Nanobody variants against a HopJ effector

The target is a HopJ type III effector protein from Gammaproteobacteria.

Target sequence: MTLDALIAAIETAPDRVEFDDTQQVIEANYRYTPTGFRNGPLENAPGENAGSCRIFAFARRHGLSESQTLHCFGRFYRQDVLSDPTGEGHRNIRQFMQTGWQEIAFDRDPLTPLAM

Starting nanobody (VHH) sequence: DVQLVESGGGLVQPGGSLRLSCAASGFTSFVVAYGWFRQAPGKEREFIGAINRIGSKTFYAVSEWGRFTISRDNSKNTLYLQMNSLRPEDTAVYYCAAALVFGLKKPEEYEYWGQGTLVTVSS

Co-folded model of the target and the binder:
């Protein structure tokens, strides 16, 4: 899947976007540097929750809405989190649902375009 | 680097129409959004509108209320600004710009700029 195809899918059919496809597109187009980030009260050390770090950085870079960003987590959001609203798993997803972009902060930009 | 070249400017009568083009080249595969700005004499650069990398979403300054349309031909790497119902106050140098990280209306959010094309609206 190309970068443009992923962006189009996020916009036109977000419910079909899968976590692994999103990760694969990010890794094909960007160099990831393990980076600390905050998500509301959650502190993520460099290398911790790398899948979330990649998705939040990618989504911010491309100006994705909060809803579009959540769909990039695929079934972790749409099934695991949404079917179990009182659960404690997937803490970065659950936290982002409550505080959104306002409380996401990176120590630095973890993604660098590979063709640069 | 991204290179941007505007064209299509010129003299047009009030009420007329004009389509501006912006040809993009270089490392454009990582551009996330393109924008149009204009600068009238003695004024700061004014945001007109922006379009995302795939051309599916457009964003406009409120003041332009349907007179201007932004589009993009991805196969030609070309951005367009269709301007209708032109007025003398639309006289300005028009710039296209490209962002590597999403931003909308502030000039400092755009990393690459064309040299501009002059539009003069006069009888």
């Amino acid at each position: 899947m190309t970068l443009d195809a992923l962006i189009a899918a996020i916009e036109t059919a977000p419910d079909r976007v899968e976590f692994d496809d999103t990760q694969q597109v990010i890794e094909a187009n960007y160099r990831y540097t393990p980076t600390g980030f905050r998500n509301g009260p959650l502190e993520n050390a460099p290398g911790e929750n790398a899948g979330s770090c990649r998705i939040f950085a990618f989504a911010r870079r491309h100006g994705l809405s909060e809803s579009q960003t959540l769909h990039c987590f695929g079934r972790f959001y749409r099934q695991d989190v949404l079917s179990d609203p009182t659960g404690e798993g997937h803490r970065n997803i659950r936290q982002f649902m409550q505080t959104g972009w306002q409380e996401i902060a990176f120590d630095r930009d973890p993604l660098t375009p590979l063709a640069m | 680097d991204v290179q941007l070249v505007e064209s299509g400017g010129g003299l047009v009568q009030p009420g007329g129409s004009l389509r501006l083009s912006c040809a993009a080249s270089g490392f454009t595969s990582f551009v996330v959004a393109y924008g149009w700005f204009r600068q009238a004499p003695g004024k700061e650069r004014e945001f007109i509108g922006a379009i995302n990398r795939i051309g599916s979403k457009t964003f406009y300054a409120v003041s332009e209320w349907g007179r201007f349309t932004i589009s993009r031909d991805n196969s030609k790497n070309t951005l367009y600004l269709q301007m209708n119902s032109l007025r003398p106050e639309d006289t300005a140098v028009y710039y296209c710009a490209a962002a590597l990280v999403f931003g909308l209306k502030k000039p400092e959010e755009y990393e690459y700029w064309g040299q501009g094309t002059l539009v003069t609206v006069s009888s």

The site on the target spans a helical stretch from L3 to E11, a patch around N29, the helix end and loop from R60 to L64, and the C-terminal stretch from D109 to M116. Residues are numbered sequentially along each chain, without an antibody scheme. All structures here are computed, so every effect on binding is a prediction rather than a measurement. Each round compares one swap in the nanobody with the baseline, the best design so far.

1. Q: What does R53F in CDR2 do? A: It is predicted to impair binding. R53 rests against target L3 and forms a salt bridge with target D4, whereas the F53 variant has no reliable pose. Phenylalanine offers a nonpolar surface but cannot pair with an acid, which is the likely problem.

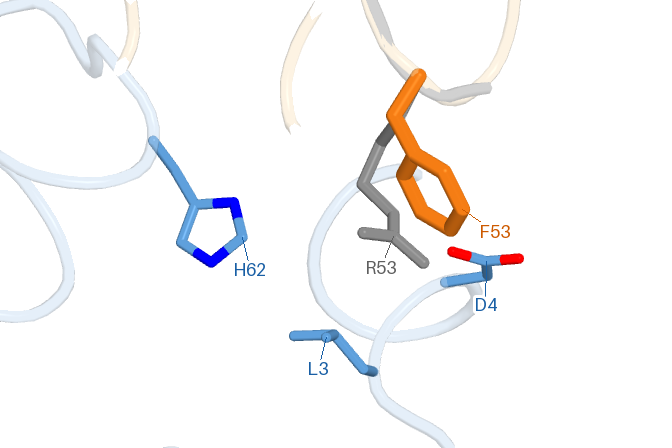
R53F, overlaid on the earlier pose near target L3, D4 and H62, with the old side chain gray, the new one orange and target residues blue. Only one of the repeated predictions is pictured each time, with dashes for its possible hydrogen bonds; the discussion ignores those that don't recur across predictions.

2. Q: How does L100V in CDR3 fare? A: The swap is predicted to be harmless but no help, so L100 stays. Both residues hydrogen-bond to target R61 through their backbone, which may explain why shortening the side chain matters little. Binder F30 loses its contact with target A115 at no apparent cost.

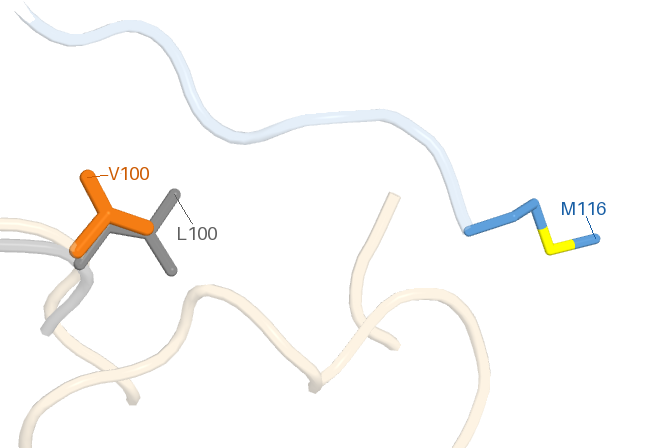
L100V, shown with target M116.

3. Q: What follows from F102L in CDR3? A: Predicted affinity falls. F102 makes a backbone-to-backbone hydrogen bond with target R61 and lies against target H62 and G63. With leucine, the binder cannot be placed with confidence, suggesting that a branched side chain is a poor substitute for the flat ring.

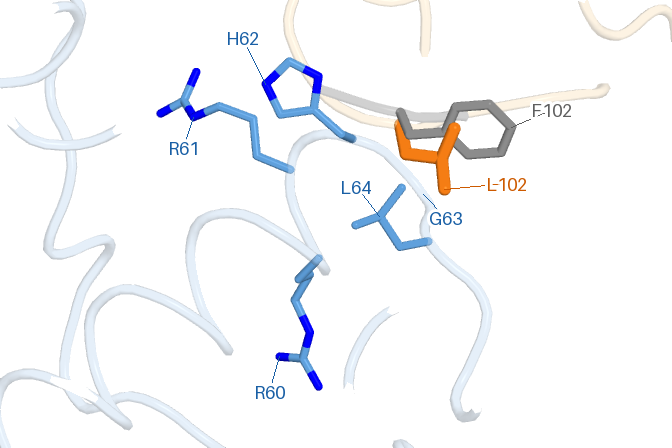
F102L, overlaid on the earlier pose beside target R60 to L64.

4. Q: What is the effect of R53Q in CDR2? A: It is expected to reduce affinity, and the binding pose becomes uncertain. Glutamine is polar, but it is shorter than arginine and uncharged. Hydrogen-bonding ability alone seems unable to replace the salt bridge to target D4.

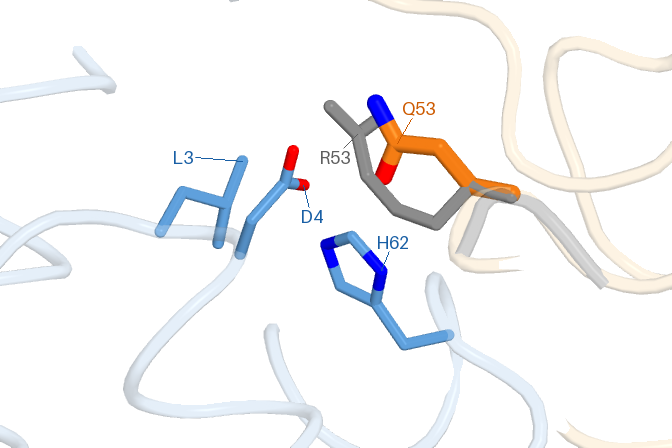
R53Q, set on the earlier pose with target L3, D4 and H62.

5. Q: How does V101D in CDR3 compare? A: This swap is predicted to be harmful. V101 sits against target R61, so an acid might seem a natural partner, yet no dependable pose emerges. Aspartate may give up nonpolar contact without reaching a good geometry for charge pairing.

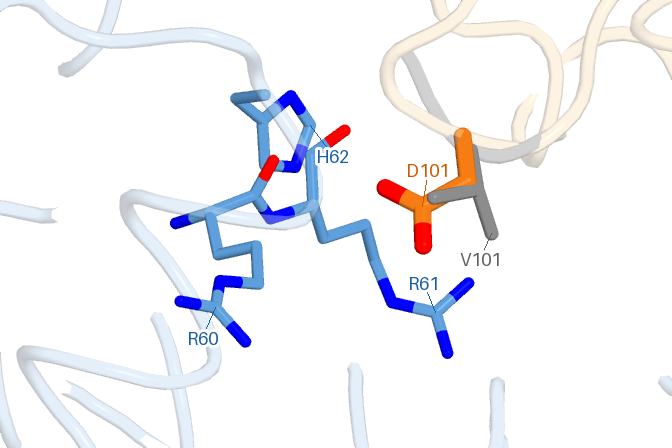
V101D, set on the earlier pose with target R60, R61 and H62.

6. Q: What happens with L100E in CDR3? A: Predicted affinity rises sharply, and E100 joins the baseline. Glutamate keeps the backbone hydrogen bond to target R61 and adds a salt bridge to it, probably the main source of the gain. Elsewhere, binder R53 gains contact with target I7 and binder K57 bonds to the backbone of target G63, while binder V101 eases away from R61.

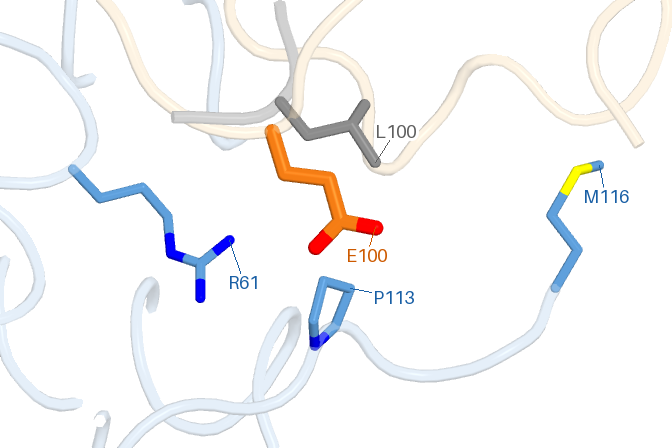
L100E, shown with target R61, P113 and M116.

7. Q: What does V32S in CDR1 do? A: It is predicted to impair binding. V32 nestles against target R61 and H62, while serine only grazes them. In this version of the loop, the smaller side chain appears to surrender packing without gaining a polar bond.

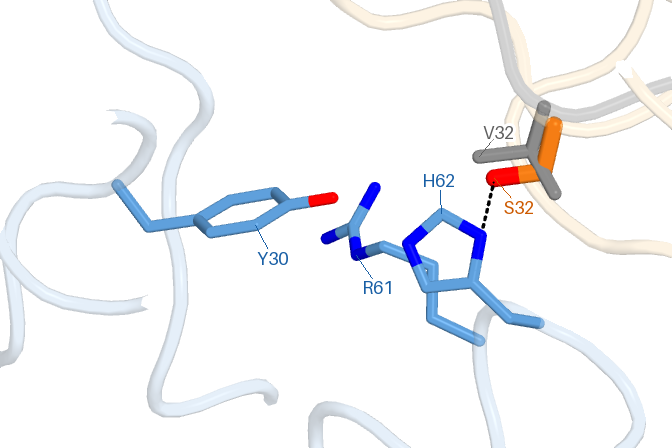
V32S, shown with target Y30, R61 and H62.

8. Q: How does V101E in CDR3 fare? A: Predicted affinity falls. V101 now only brushes target R60 and R61. Glutamate makes fuller contact with R61 but also comes close to the acidic target D109, and that repulsion may outweigh the contact. Neither acid tried suits this position.

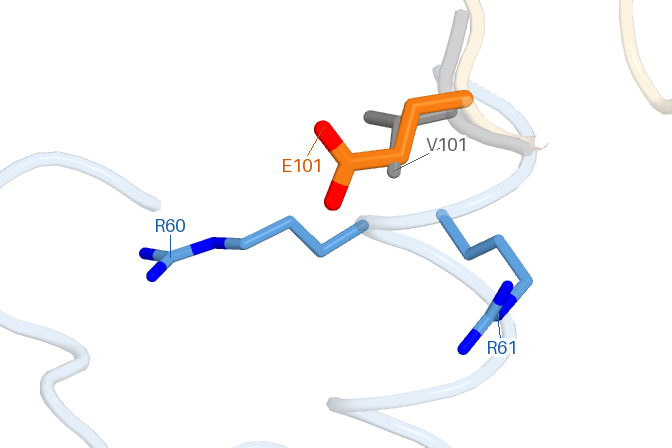
V101E, beside target R60 and R61.

9. Q: What is the effect of F102N in CDR3? A: It is expected to reduce affinity greatly. The ring that covers target H62 and G63 gives way to a small polar amide, and the pose is no longer trustworthy. Taken with the milder setback from leucine, this suggests that both nonpolar bulk and ring shape count.

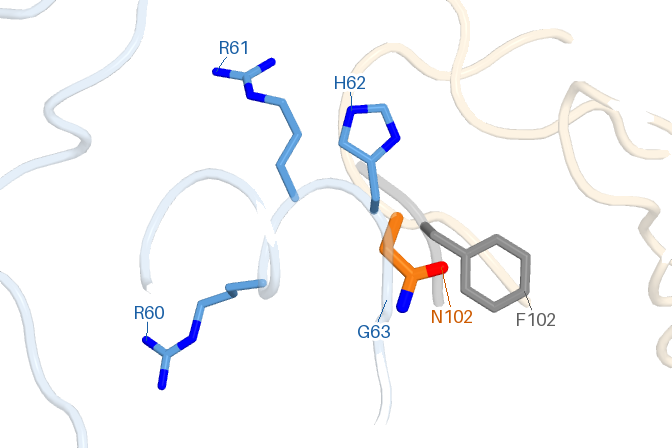
F102N, beside target R60 to G63.

10. Q: What follows from V31P in CDR1? A: It is predicted to improve binding, and P31 is carried forward. V31 has no consistent target contact, and proline only skims target M116. However, binder S29 gains a hydrogen bond to target N29 and contact with target P113, and the backbones of binder F30 and target A115 now bond. Proline restricts backbone rotation, so it plausibly holds its neighbors in a useful shape.

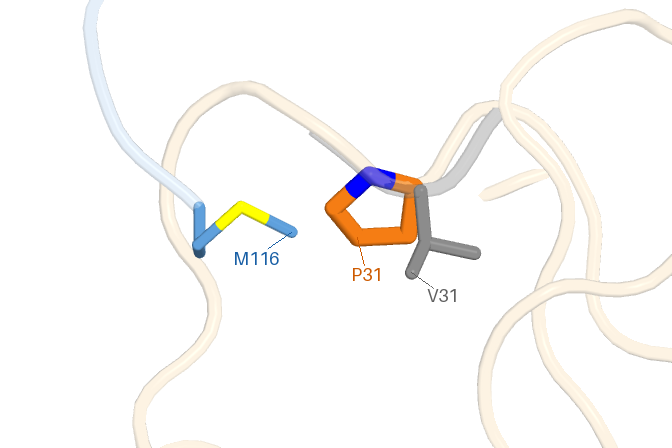
V31P, shown with target M116.

11. Q: How does T28V in CDR1 compare? A: The swap is predicted to be harmful. T28 bonds backbone to backbone with target M116, while valine makes no lasting contact. The S29 and F30 interactions that the binder gained in round 10 also vanish. Valine resembles threonine in shape, so the hydroxyl may help organize this loop.

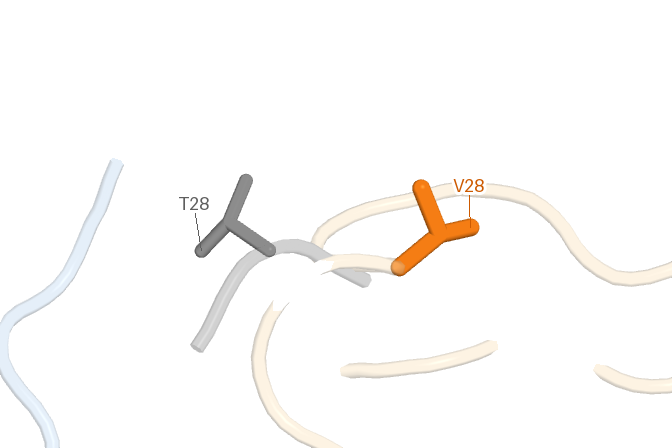
T28V, with the old binder overlaid on the new pose and no target residue near enough to draw.

12. Q: What happens with R53L in CDR2? A: Predicted affinity falls steeply. R53 now lies along target L3 and I7 while pairing with target D4, and the leucine variant finds no convincing pose. Leucine could suit the two nonpolar neighbors, but it leaves the acid without its partner, a likely cause of the drop.

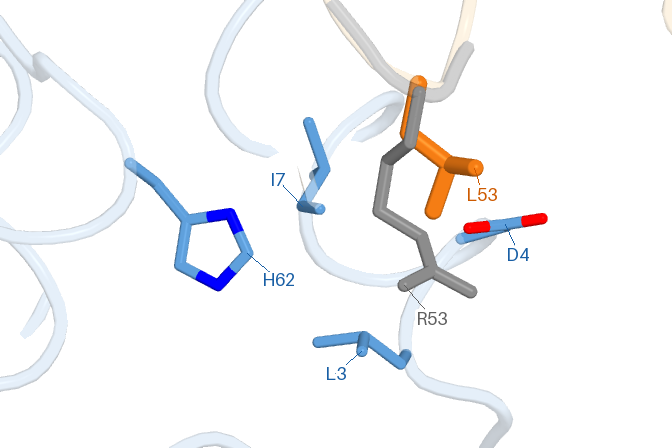
R53L, overlaid on the earlier pose near target L3, D4, I7 and H62.

13. Q: What does S29L in CDR1 do? A: It is expected to reduce affinity. Binder S29 hydrogen-bonds to both the side chain and backbone of target N29 and touches target P113. Leucine makes only glancing contact with target N29, A115 and M116, and binder F30 loses its hold on the latter two. A small polar residue seems to fit better.

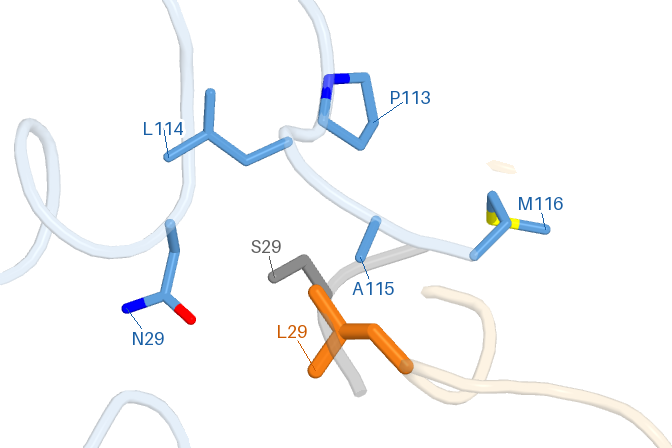
S29L, shown with target N29 and P113 to M116.

14. Q: How does V32S in CDR1 fare on the current baseline? A: This time it is predicted to be helpful, and S32 is kept. Like valine, serine rests against target R61, but it also hydrogen-bonds to target H62. Binder E100 and V101 settle against R61, and E100 against target P113, although binder S29 and F102 lose contact with target P113 and G63, respectively. Only P31 distinguishes this baseline from that of round 7, so proline probably positions the serine to use its hydroxyl.

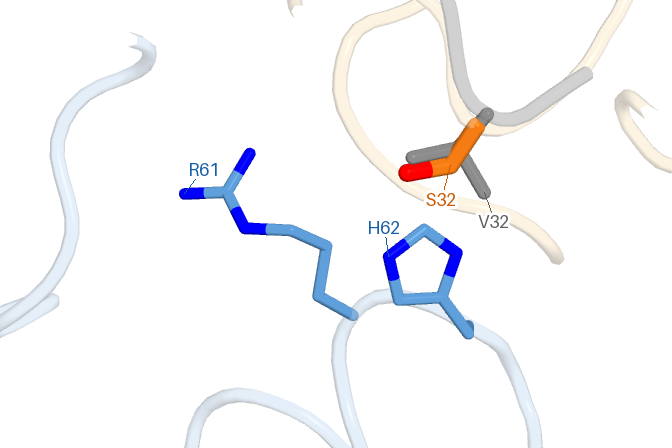
V32S, beside target R61 and H62.

15. Q: What is the effect of E100F in CDR3? A: It is predicted to impair binding severely. Phenylalanine retains the backbone bond to target R61 and contact with target P113, but forfeits the salt bridge and packing with R61. Binder S29 switches its hydrogen bond from target N29 to the backbone of target L114, while binder V2 and F30 lose their links to target M116 and A115. The bulky ring may therefore disturb CDR1 besides removing a charge.

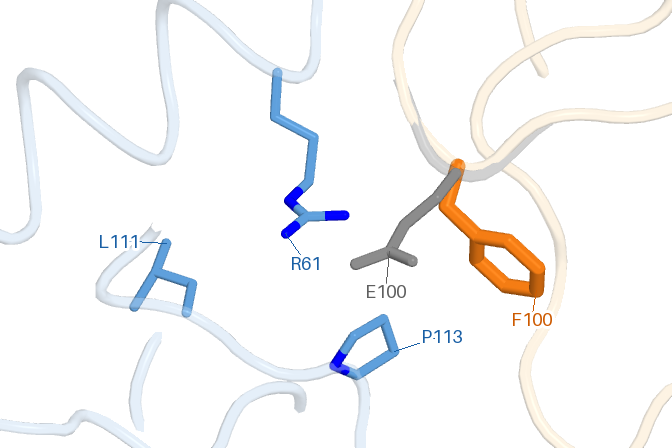
E100F, shown with target R61, L111 and P113.

16. Q: What follows from S29I in CDR1? A: Predicted affinity falls by a wide margin. Serine's hydrogen bonds to target N29 and the target M116 backbone give way to packing against target P113, L114 and A115. Binder V2, F30 and S32 also lose interactions. The added nonpolar contact apparently cannot make up for the disrupted bonding.

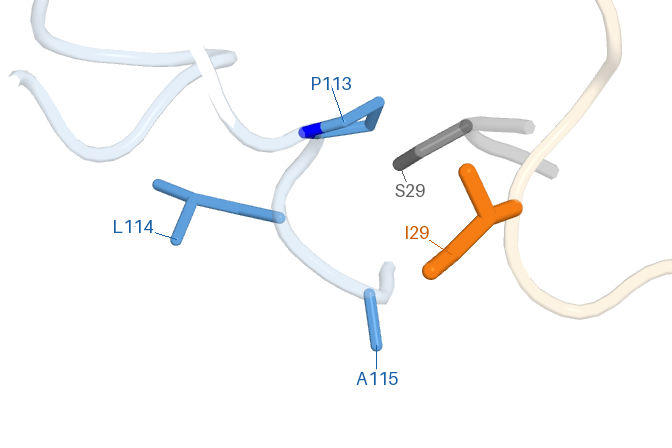
S29I near target P113, L114 and A115, with the old binder overlaid on the new pose.

17. Q: How does E100L in CDR3 compare? A: Restoring leucine is predicted to be harmful. The backbone bond to target R61 and contact with target P113 survive, but the salt bridge and packing with R61 go, as does binder V2's contact with target M116. Glutamate's pairing with R61 thus seems worth its closeness to the like-charged target D109.

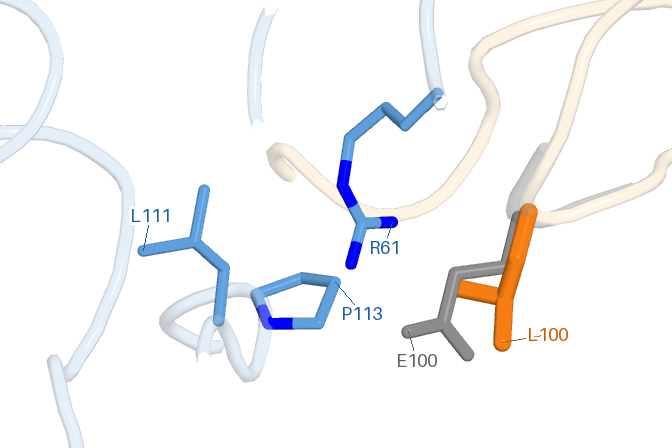
E100L, beside target R61, L111 and P113.

18. Q: What happens with R53E in CDR2? A: The swap is expected to reduce affinity drastically, and it yields no credible pose. Reversing the charge removes the salt bridge and would set one acid against another at target D4. The shorter side chain may also cover target L3 and I7 less well.

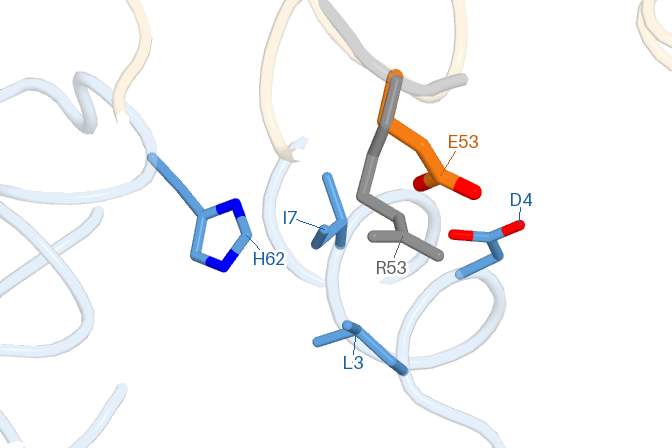
R53E, set on the earlier pose with target L3, D4, I7 and H62.

19. Q: What does S29L in CDR1 do on the current baseline? A: It is predicted to be very harmful. Leucine lies against target N29, P113 and A115 but lacks serine's hydrogen bonds to target N29 and M116. Backbone bonds from binder T28 and F30 to the target's tail disappear, along with binder V2's contact there. The penalty exceeds that of round 13, perhaps because this baseline has more pairing with the tail to lose.

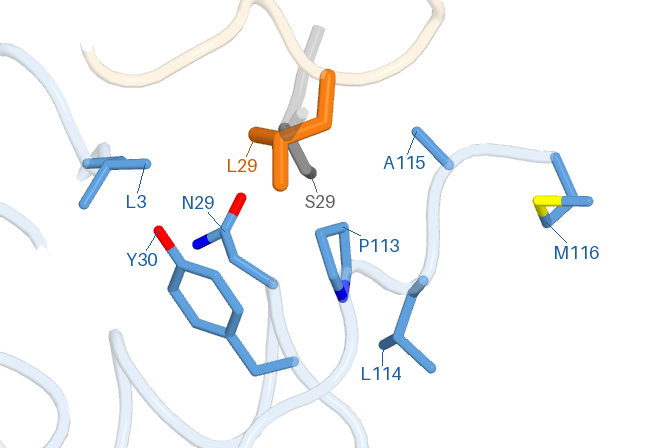
S29L, shown with target L3, N29, Y30 and P113 to M116.

The best design overall is the baseline set in round 14, V31P+V32S+L100E. It is predicted to bind far better than the start, and its interface is modeled with confidence.

Final sequence: DVQLVESGGGLVQPGGSLRLSCAASGFTSFPSAYGWFRQAPGKEREFIGAINRIGSKTFYAVSEWGRFTISRDNSKNTLYLQMNSLRPEDTAVYYCAAAEVFGLKKPEEYEYWGQGTLVTVSS

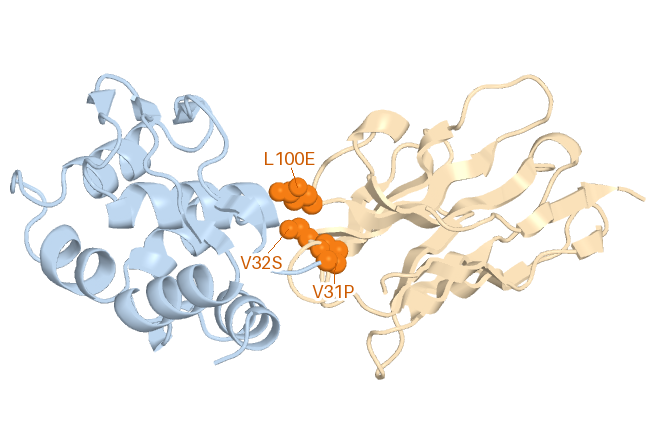
The whole final complex, with the target pale blue, the binder pale orange and the side chains of V31P+V32S+L100E as orange spheres.

For this target, the predictions favor two well-placed charges: binder R53 against target D4, and binder E100 against target R61. They also favor an aromatic ring at binder 102, beside target H62, and valine over an acid at binder 101. In CDR2, N52 and S56 hydrogen-bond to target E11 and I54 rests on the same helix, though no swap tests them.

In CDR1, the predictions favor small hydroxyl-bearing residues around a proline. Binder T28, S29 and F30 pair with the backbone of target A115 and M116, and S29 also bonds to target N29. Binder S32 bonds to target H62, but it is favored only with P31 present. The changes to avoid are neutral or acidic replacements for binder R53, nonpolar residues at 100, acids at 101, loss of the ring at 102, valine at 28 and bulky nonpolar side chains at 29.